The target was a DUF1840 domain-containing protein from Orrella, or possibly one domain of it: MLVTFSSKADMDVMMMEKDARQVLTAAGKITGPEIPERGVFTVEQIDEALHSLQLAIGQESASMDRHPDDQDEDEDDRKPKTKEVVLLAQRASPLMQMMRKSKQANAPVMWETGSGW

The starting binder was a 123-residue nanobody, numbered sequentially rather than by an antibody scheme: QVQLVESGGGLVQAGGSLRLSCAASGAILRILFMTWFRQAPGKEREFVAAVDLVDDSTTYLPSVKGRFTISRDNAKNTVYLQMSSLKPEDTAVYYCGGEVLLRGRGAVAYYYWGQGTQVTVSS

In silico complex, binder last:
Amino acid sequence: MLVTFSSKADMDVMMMEKDARQVLTAAGKITGPEIPERGVFTVEQIDEALHSLQLAIGQESASMDRHPDDQDEDEDDRKPKTKEVVLLAQRASPLMQMMRKSKQANAPVMWETGSGW
Amino acid sequence: QVQLVESGGGLVQAGGSLRLSCAASGAILRILFMTWFRQAPGKEREFVAAVDLVDDSTTYLPSVKGRFTISRDNAKNTVYLQMSSLKPEDTAVYYCGGEVLLRGRGAVAYYYWGQGTQVTVSS
């Protein structure tokens, strides 16, 4: 199931439900596993949401193993366990850009689950 | 500058097959997430398929499940939509959109949309 984020200030951003759950939890909008079918970050809530996301991103970065870049010299150790790791910063980045543009434009950010898909 | 470009559309007989491509160009490190949707004249956009390129999880519109398959070529920064057993109701402009990690931007990703490719299925 997809979650669509929208704002008058930016183009839509879509995420899988699992990623949206992580992002909305980090933004302080949900505390449980269930995502409301629709929701909003009001203009007044955007700064707090960005701050919460930035804190969560920093906490994840500090605790993560560093993922080697394109040059990995130890192929035998990597063969059975080649892991693609996507940081919260990467998943949240398009939404955070939407939030910044929306705050500047005095517009809310809204989301809707994929019930109309 | 980053672009997503769809290709592979065209005219095909019912029951036929097409493979659509969505190629990411520019300073791309990798694609993180890709979605296909379609829009027929006079209708709203309709989700078709999505893939998370990190864990390979996929989801499909129920009416295309079993007929359409999403796949990828990471070396070419390209995602494909293989369409088979095509029906006239599959006629639409097909768009891709997705989350792309840019080279030289730190761990920053952006969401882009393509311009679309026409698929026409004749009976």

The site on the target combined strand residues (Leu2, Thr4, Val13, Met14, Met16), helical residues (Lys18, Asp19, Leu87, Ala89, Gln90, Arg91, Ser93, Pro94) and loop residues (Met1, Met11, Asp12, Trp117). All structures and outcomes here were predicted by a structural model, and none was verified by measurement. Each candidate was built on the working design, the best one so far, and compared with it. The starting nanobody had no reliable placement on the target.

## Candidate 1: L32H and A107G

Per the model, L32H in the binder's CDR1 loop together with A107G in CDR3 probably impaired recognition of the target. One swap made a greasy side chain polar, and the other removed a methyl group. Neither version docked convincingly, so contacts could not explain the loss.

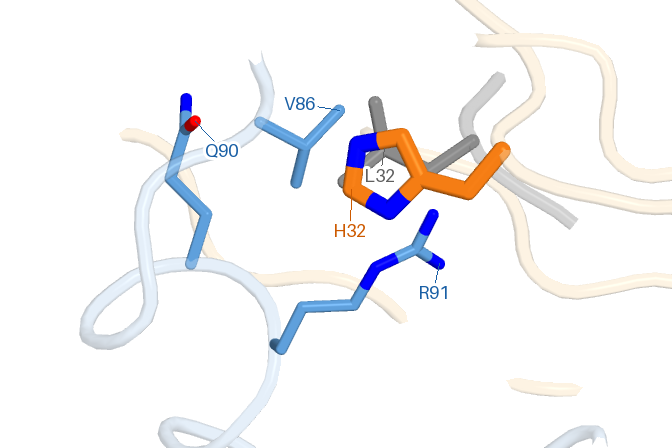
L32H near target Val86, Gln90 and Arg91, with the old side chain gray, the new one orange and target residues blue. Here and below, any dashes link polar atoms that lie close in one sampled model; the description keeps to bonds found in a majority of the models.

## Candidate 2: V54Y

Against the working design, the V54Y variant lost on predicted affinity. A small branched side chain in CDR2 became a large aromatic one, but the placement stayed uncertain and offered no explanation.

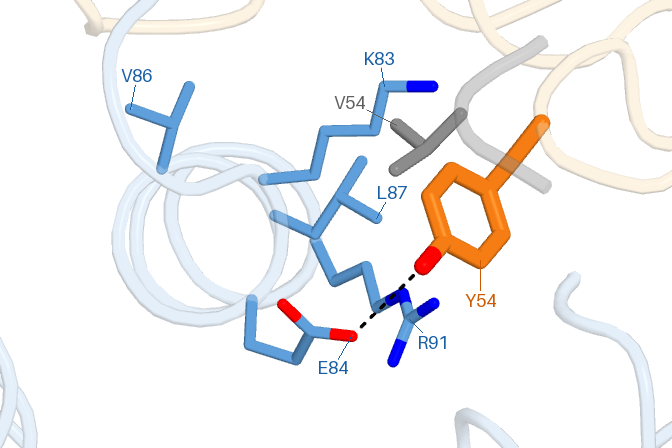
V54Y near target Val86, Leu87 and Arg91.

## Candidate 3: F33Y

Swapped into the working design, F33Y impaired predicted binding. It added only a hydroxyl to a CDR1 ring. Such a group is costly to bury without a partner, though no dependable pose was available to test that idea.

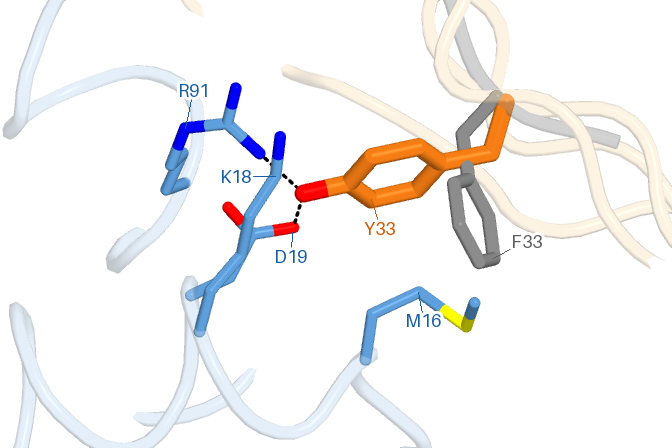
F33Y near target Met16, Lys18, Asp19 and Arg91, with the old binder laid onto the new pose.

## Candidate 4: A109G

Per the model, A109G in CDR3 probably enhanced recognition. The nanobody now settled into a defined pose, with backbone hydrogen bonding between its Gly109 and target Ser93 and Gln97. Glycine has no side chain and tolerates unusual backbone angles, so it may have let the loop lie close against the helix. This candidate became the working design.

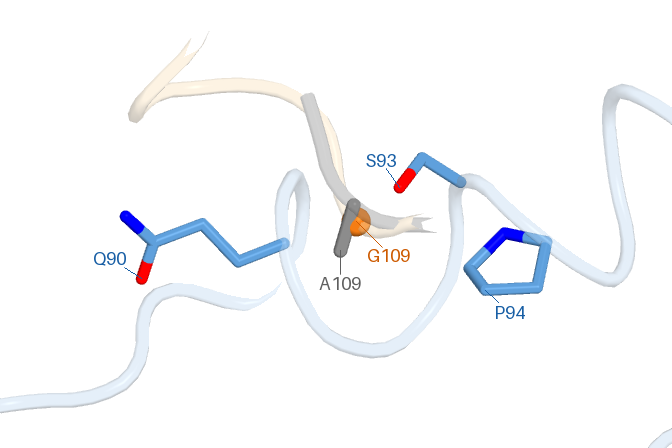
A109G near target Gln90, Ser93 and Pro94.

## Candidate 5: L32I and Y111L

Against the working design, the variant with L32I and Y111L lost heavily on predicted affinity. Binder Leu32 had rested on target Val86, while Tyr111 in CDR3 had covered target Val13, Met14 and Pro94. Both replacements were hydrophobic, yet the pose became unreliable. Shape may have mattered more than greasiness, though this pair alone could not assign blame.

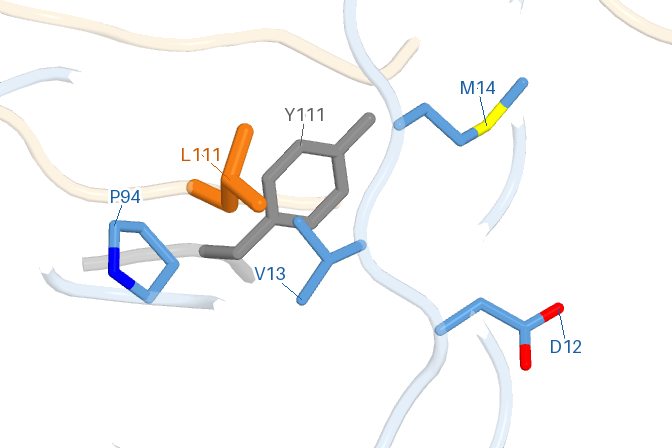
Y111L near target Val13, Met14 and Pro94.

## Candidate 6: F33W

Swapped into the working design, F33W severely impaired predicted binding. Binder Phe33 had nestled against target Leu2, Met14, Met15 and Met16, and tryptophan left no clear pose. Since tyrosine had also fared worse, this nonpolar patch seemed to suit a plain phenyl ring better than a larger one bearing a polar group.

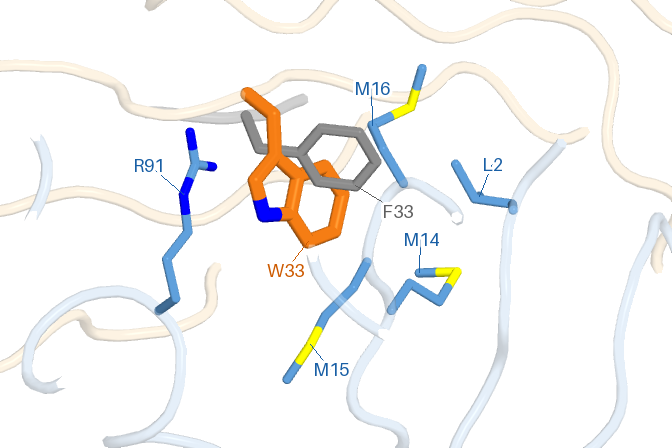
F33W near target Leu2, Met14, Met15 and Met16.

## Candidate 7: D55F

Per the model, D55F in CDR2 probably impaired recognition greatly. Binder Asp55 had formed a salt bridge with target Lys18. Phenylalanine removed the charge and added bulk, either of which might explain why the defined pose disappeared.

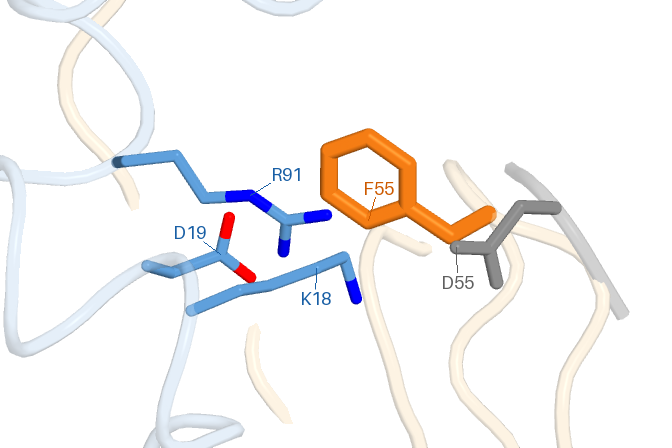
D55F near target Lys18, Asp19 and Arg91, with the variant laid onto the earlier design's pose.

## Candidate 8: D55N

Against the working design, the D55N variant lost by a wide margin on predicted affinity. Asparagine is nearly the size of aspartate but neutral, so it could not keep the salt bridge to target Lys18. It too lacked a reliable pose, pointing to lost charge as the likely problem in both swaps.

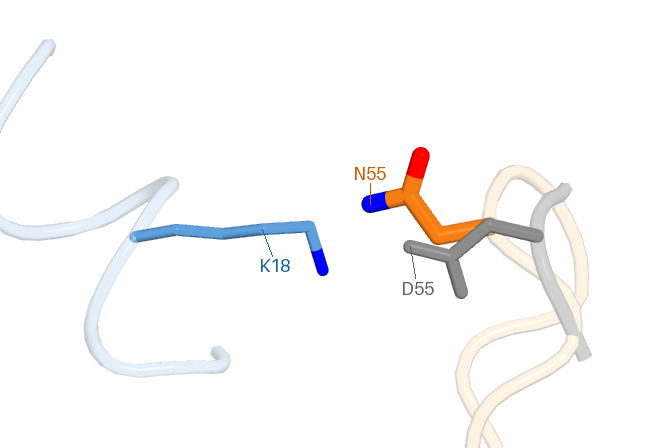
D55N near target Lys18, with the variant laid onto the earlier design's pose.

## Candidate 9: L32I

Swapped alone into the working design, L32I impaired predicted binding. Leucine had lain against target Val86, whereas isoleucine, which branches closer to the backbone, gave no settled pose. The loss was smaller than in candidate 5, suggesting that Y111L had done additional harm there.

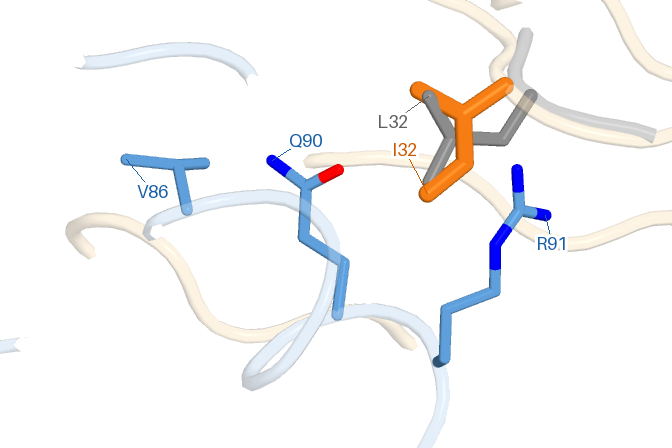
L32I near target Val86, Gln90 and Arg91.

## Candidate 10: G109Y

Per the model, G109Y probably impaired recognition severely. The backbone hydrogen bonding from binder Gly109 to target Ser93 and Gln97 vanished along with the pose. Even alanine had been worse than glycine here, so a tyrosine ring probably had no room.

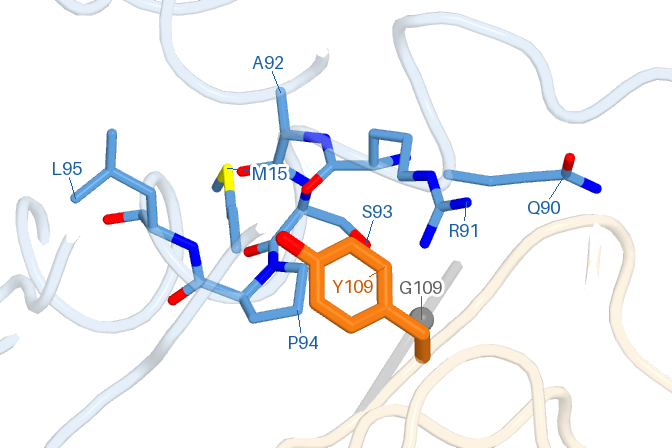
G109Y near target Gln90, Ser93 and Pro94, with the variant laid onto the earlier design's pose.

## Candidate 11: G106I and Y111K

Against the working design, the variant with G106I and Y111K, both in CDR3, fell far behind on predicted affinity. Binder Gly106 had made a backbone hydrogen bond to target Gln90, and Tyr111 had covered target Val13, Met14 and Pro94. No trustworthy pose remained. Isoleucine may have restricted the loop, or lysine may have brought charge to a nonpolar patch, but the effects were not separated.

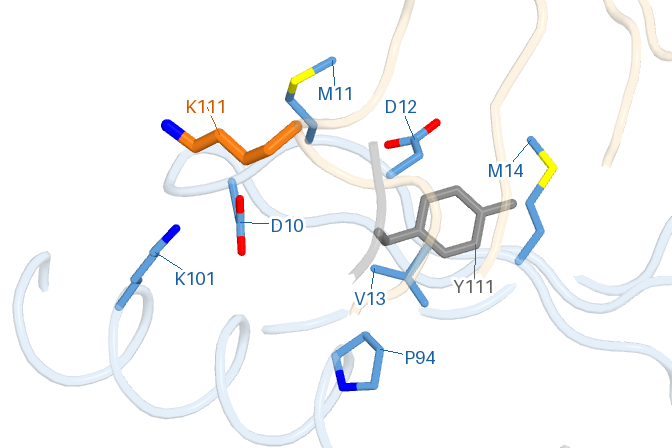
Y111K near target Val13, Met14 and Pro94, with the variant laid onto the earlier design's pose.

## Candidate 12: S57N and Y111F

Swapped into the working design, S57N in CDR2 and Y111F together boosted predicted binding. Binder Asn57 only grazed target Met16, as serine had, and Phe111 kept tyrosine's contacts with target Val13, Met14 and Pro94. Shedding a hydroxyl while keeping the ring could suit that nonpolar surface, but the unchanged contacts did not explain the gain, and neither swap was tested alone. Both were carried forward.

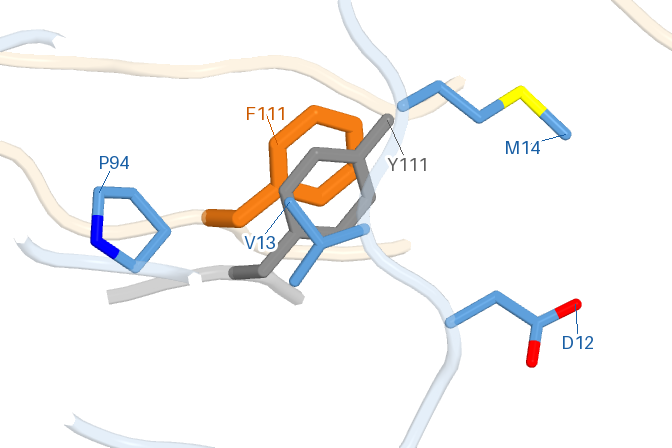
Y111F near target Val13, Met14 and Pro94.

## Candidate 13: F33P

Per the model, F33P probably did great damage to recognition. Binder Phe33 had been lying against target Leu2, Met14 and Met16, and the variant could not be placed reliably. Proline has little reach and constrains the backbone. With both larger and smaller replacements faring worse, phenylalanine appeared to be a close fit.

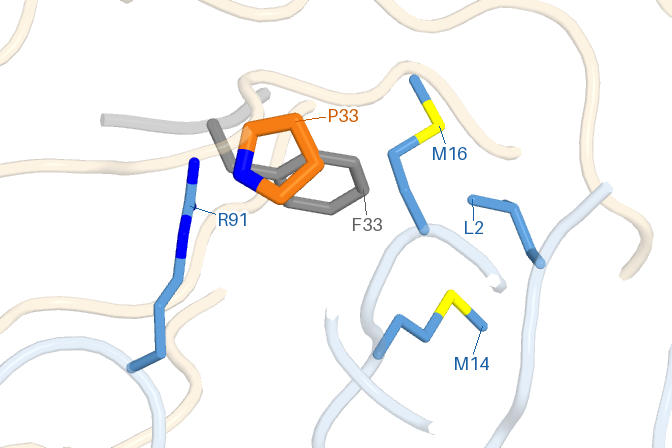
F33P near target Leu2, Met14 and Met16, with the variant laid onto the earlier design's pose.

## Candidate 14: G109H

Against the working design, the G109H variant lost badly on predicted affinity. As with tyrosine, the pose became uncertain and the backbone hydrogen bonding to target Ser93 and Gln97 was no longer seen. Alanine, tyrosine and histidine differ chemically, so simply having a side chain here was probably the obstacle.

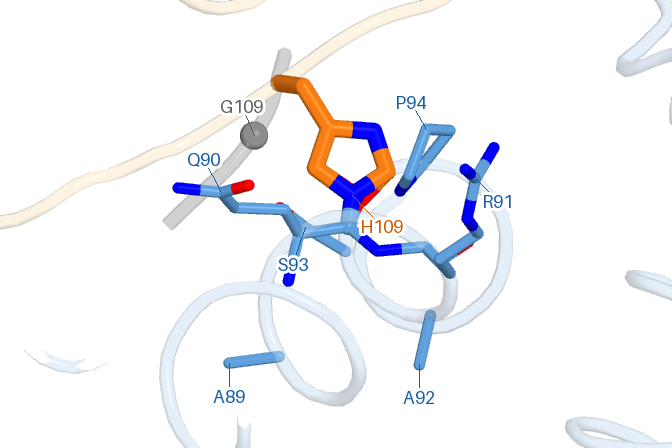
G109H near target Gln90, Ser93 and Pro94.

## Candidate 15: L29F

Swapped into the working design, L29F in CDR1 impaired predicted binding. Neither leucine nor phenylalanine touched the target consistently, so contacts did not account for the result. An indirect effect on the loop's shape was one possibility.

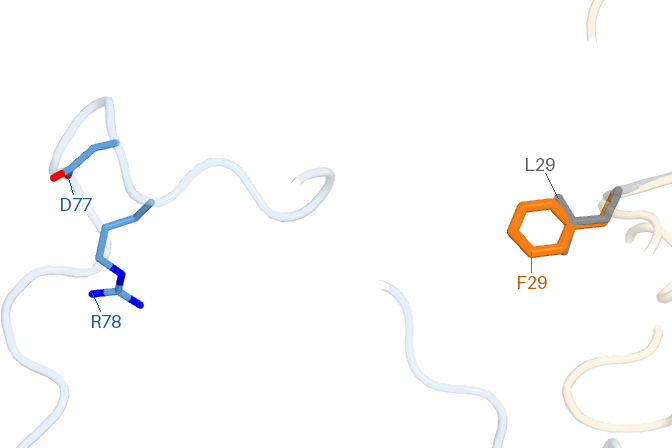
L29F with target Asp77 and Arg78.

## Candidate 16: E99L

Per the model, E99L in CDR3 probably enhanced recognition. Binder Glu99 had formed a salt bridge with target Arg91 and leaned on Pro94. Leucine gave up the bridge and packed against both residues. Arginine's side chain has a nonpolar stem, and covering it may have been worth more than a charge pair that was costly to strip of water.

Other contacts shifted too. Binder Leu32 moved from target Val86 to Gln90, binder Val54 moved from Val86 to Leu87, and framework Phe37 reached target Leu2. Binder Gly109 lost its hydrogen bond to target Ser93. The gain may therefore have reflected a wider resettling, and this candidate became the working design.

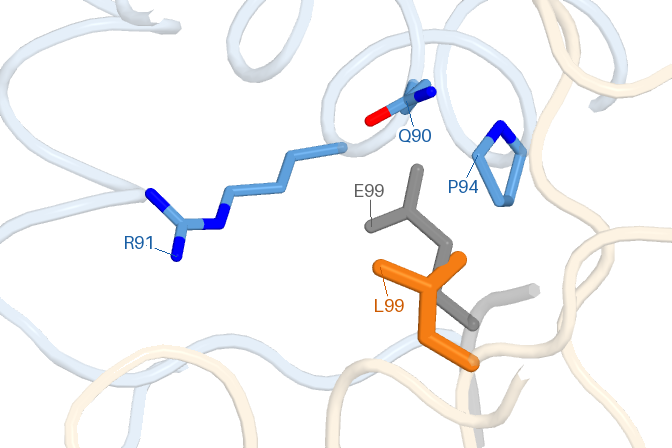
E99L near target Gln90, Arg91 and Pro94.

## Candidate 17: L101G and G109P

Against the working design, the variant with L101G and G109P, both in CDR3, lost heavily on predicted affinity. Binder Leu101 had packed against target Gln90, while Gly109 had bonded to that residue backbone to backbone. Glycine removed the packing side chain, and proline stiffened the loop and removed a backbone hydrogen-bond donor. Either could have caused the loss of a defined pose.

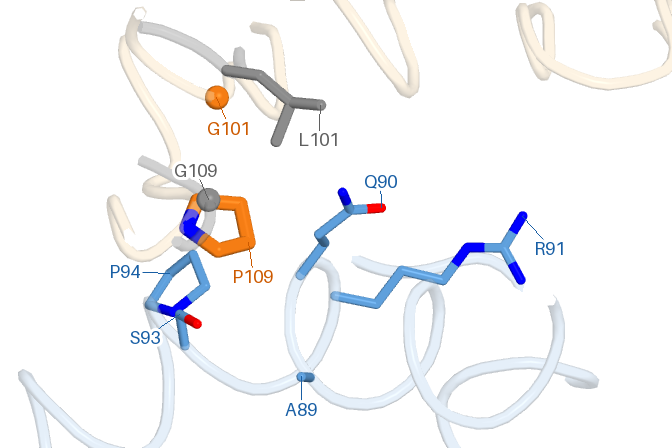
L101G and G109P near target Gln90, Ser93 and Pro94, with the variant laid onto the earlier design's pose.

## Candidate 18: A107G

Swapped alone into the working design, A107G impaired predicted binding. Binder Ala107 had brushed target Ala89, Gln90 and Ser93, whereas glycine brushed only Gln90. Binder Leu32 slid from target Gln90 back to Val86, and the contacts of binder Phe37 with target Leu2 and binder Val54 with target Leu87 were lost. New packing and a salt bridge between binder Arg30 and target Glu84 did not compensate. The alanine methyl may have helped hold the loop in place.

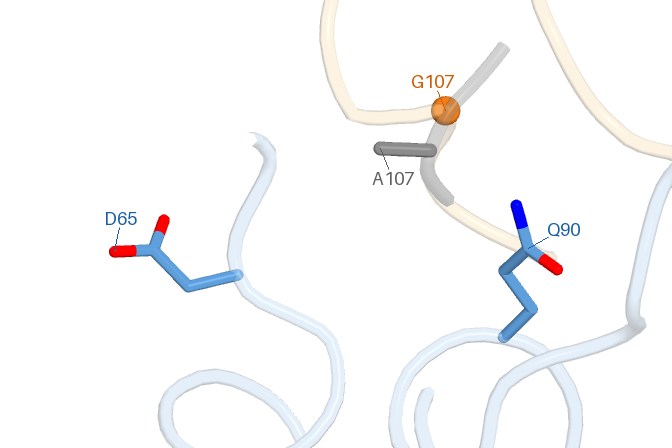
A107G with target Asp65 and Gln90.

## What the predictions favored

The best design overall was candidate 16, carrying S57N, E99L, A109G and Y111F: QVQLVESGGGLVQAGGSLRLSCAASGAILRILFMTWFRQAPGKEREFVAAVDLVDDNTTYLPSVKGRFTISRDNAKNTVYLQMSSLKPEDTAVYYCGGLVLLRGRGAVGYFYWGQGTQVTVSS

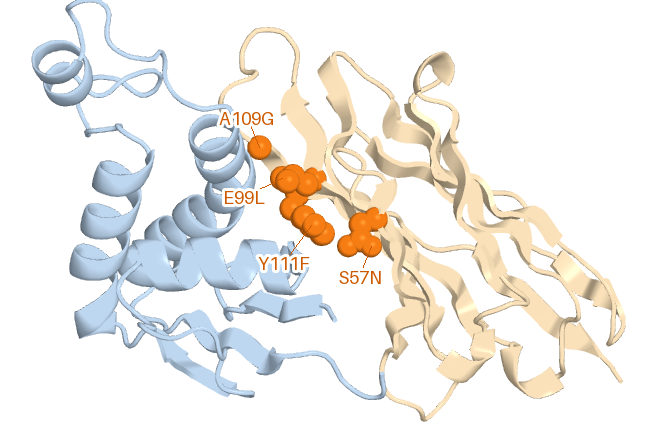
The whole final complex, with the target pale blue, the binder pale orange and side chains that differ from the start as orange spheres.

This design was predicted to bind far better than the start, with a confidently modelled interface. The predictions favored aromatic cover over the target's nonpolar strand residues. Binder Phe33 lay on target Leu2, Met14 and Met16, and binder Phe111 on target Val13, Met14 and Pro94. Framework Phe37, Phe47 and Trp113, with CDR2 Ala50, extended the packing across target Leu2, Met11, Met14 and Trp117.

Along the target's helix, the predictions favored aliphatic side chains and a close backbone approach. Binder Leu32 and Leu101 met target Gln90, Val54 met target Leu87, and Leu99 met target Arg91 and Pro94. Binder Gly106 and Gly109 hydrogen bonded to target Gln90 through their backbones.

Complementary charges completed the interface. Binder Arg45 paired with target Asp12, and binder Asp52 with target Lys18 and Arg91, despite lying near the like-charged target Asp19. Binder Asp55 was not among the final contacts, but removing its charge had been very costly earlier.

The changes to avoid, by these predictions, were adding a side chain at binder position 109, neutralizing Asp55, replacing Phe33, or trimming Ala107. Swaps at Leu29, Leu32 and Val54 were also unfavorable, and paired swaps cautioned against losing the ring at 111. Overall, the modelled site favored well-fitted nonpolar side chains, an acidic CDR2 and glycine where CDR3 met the helix most closely.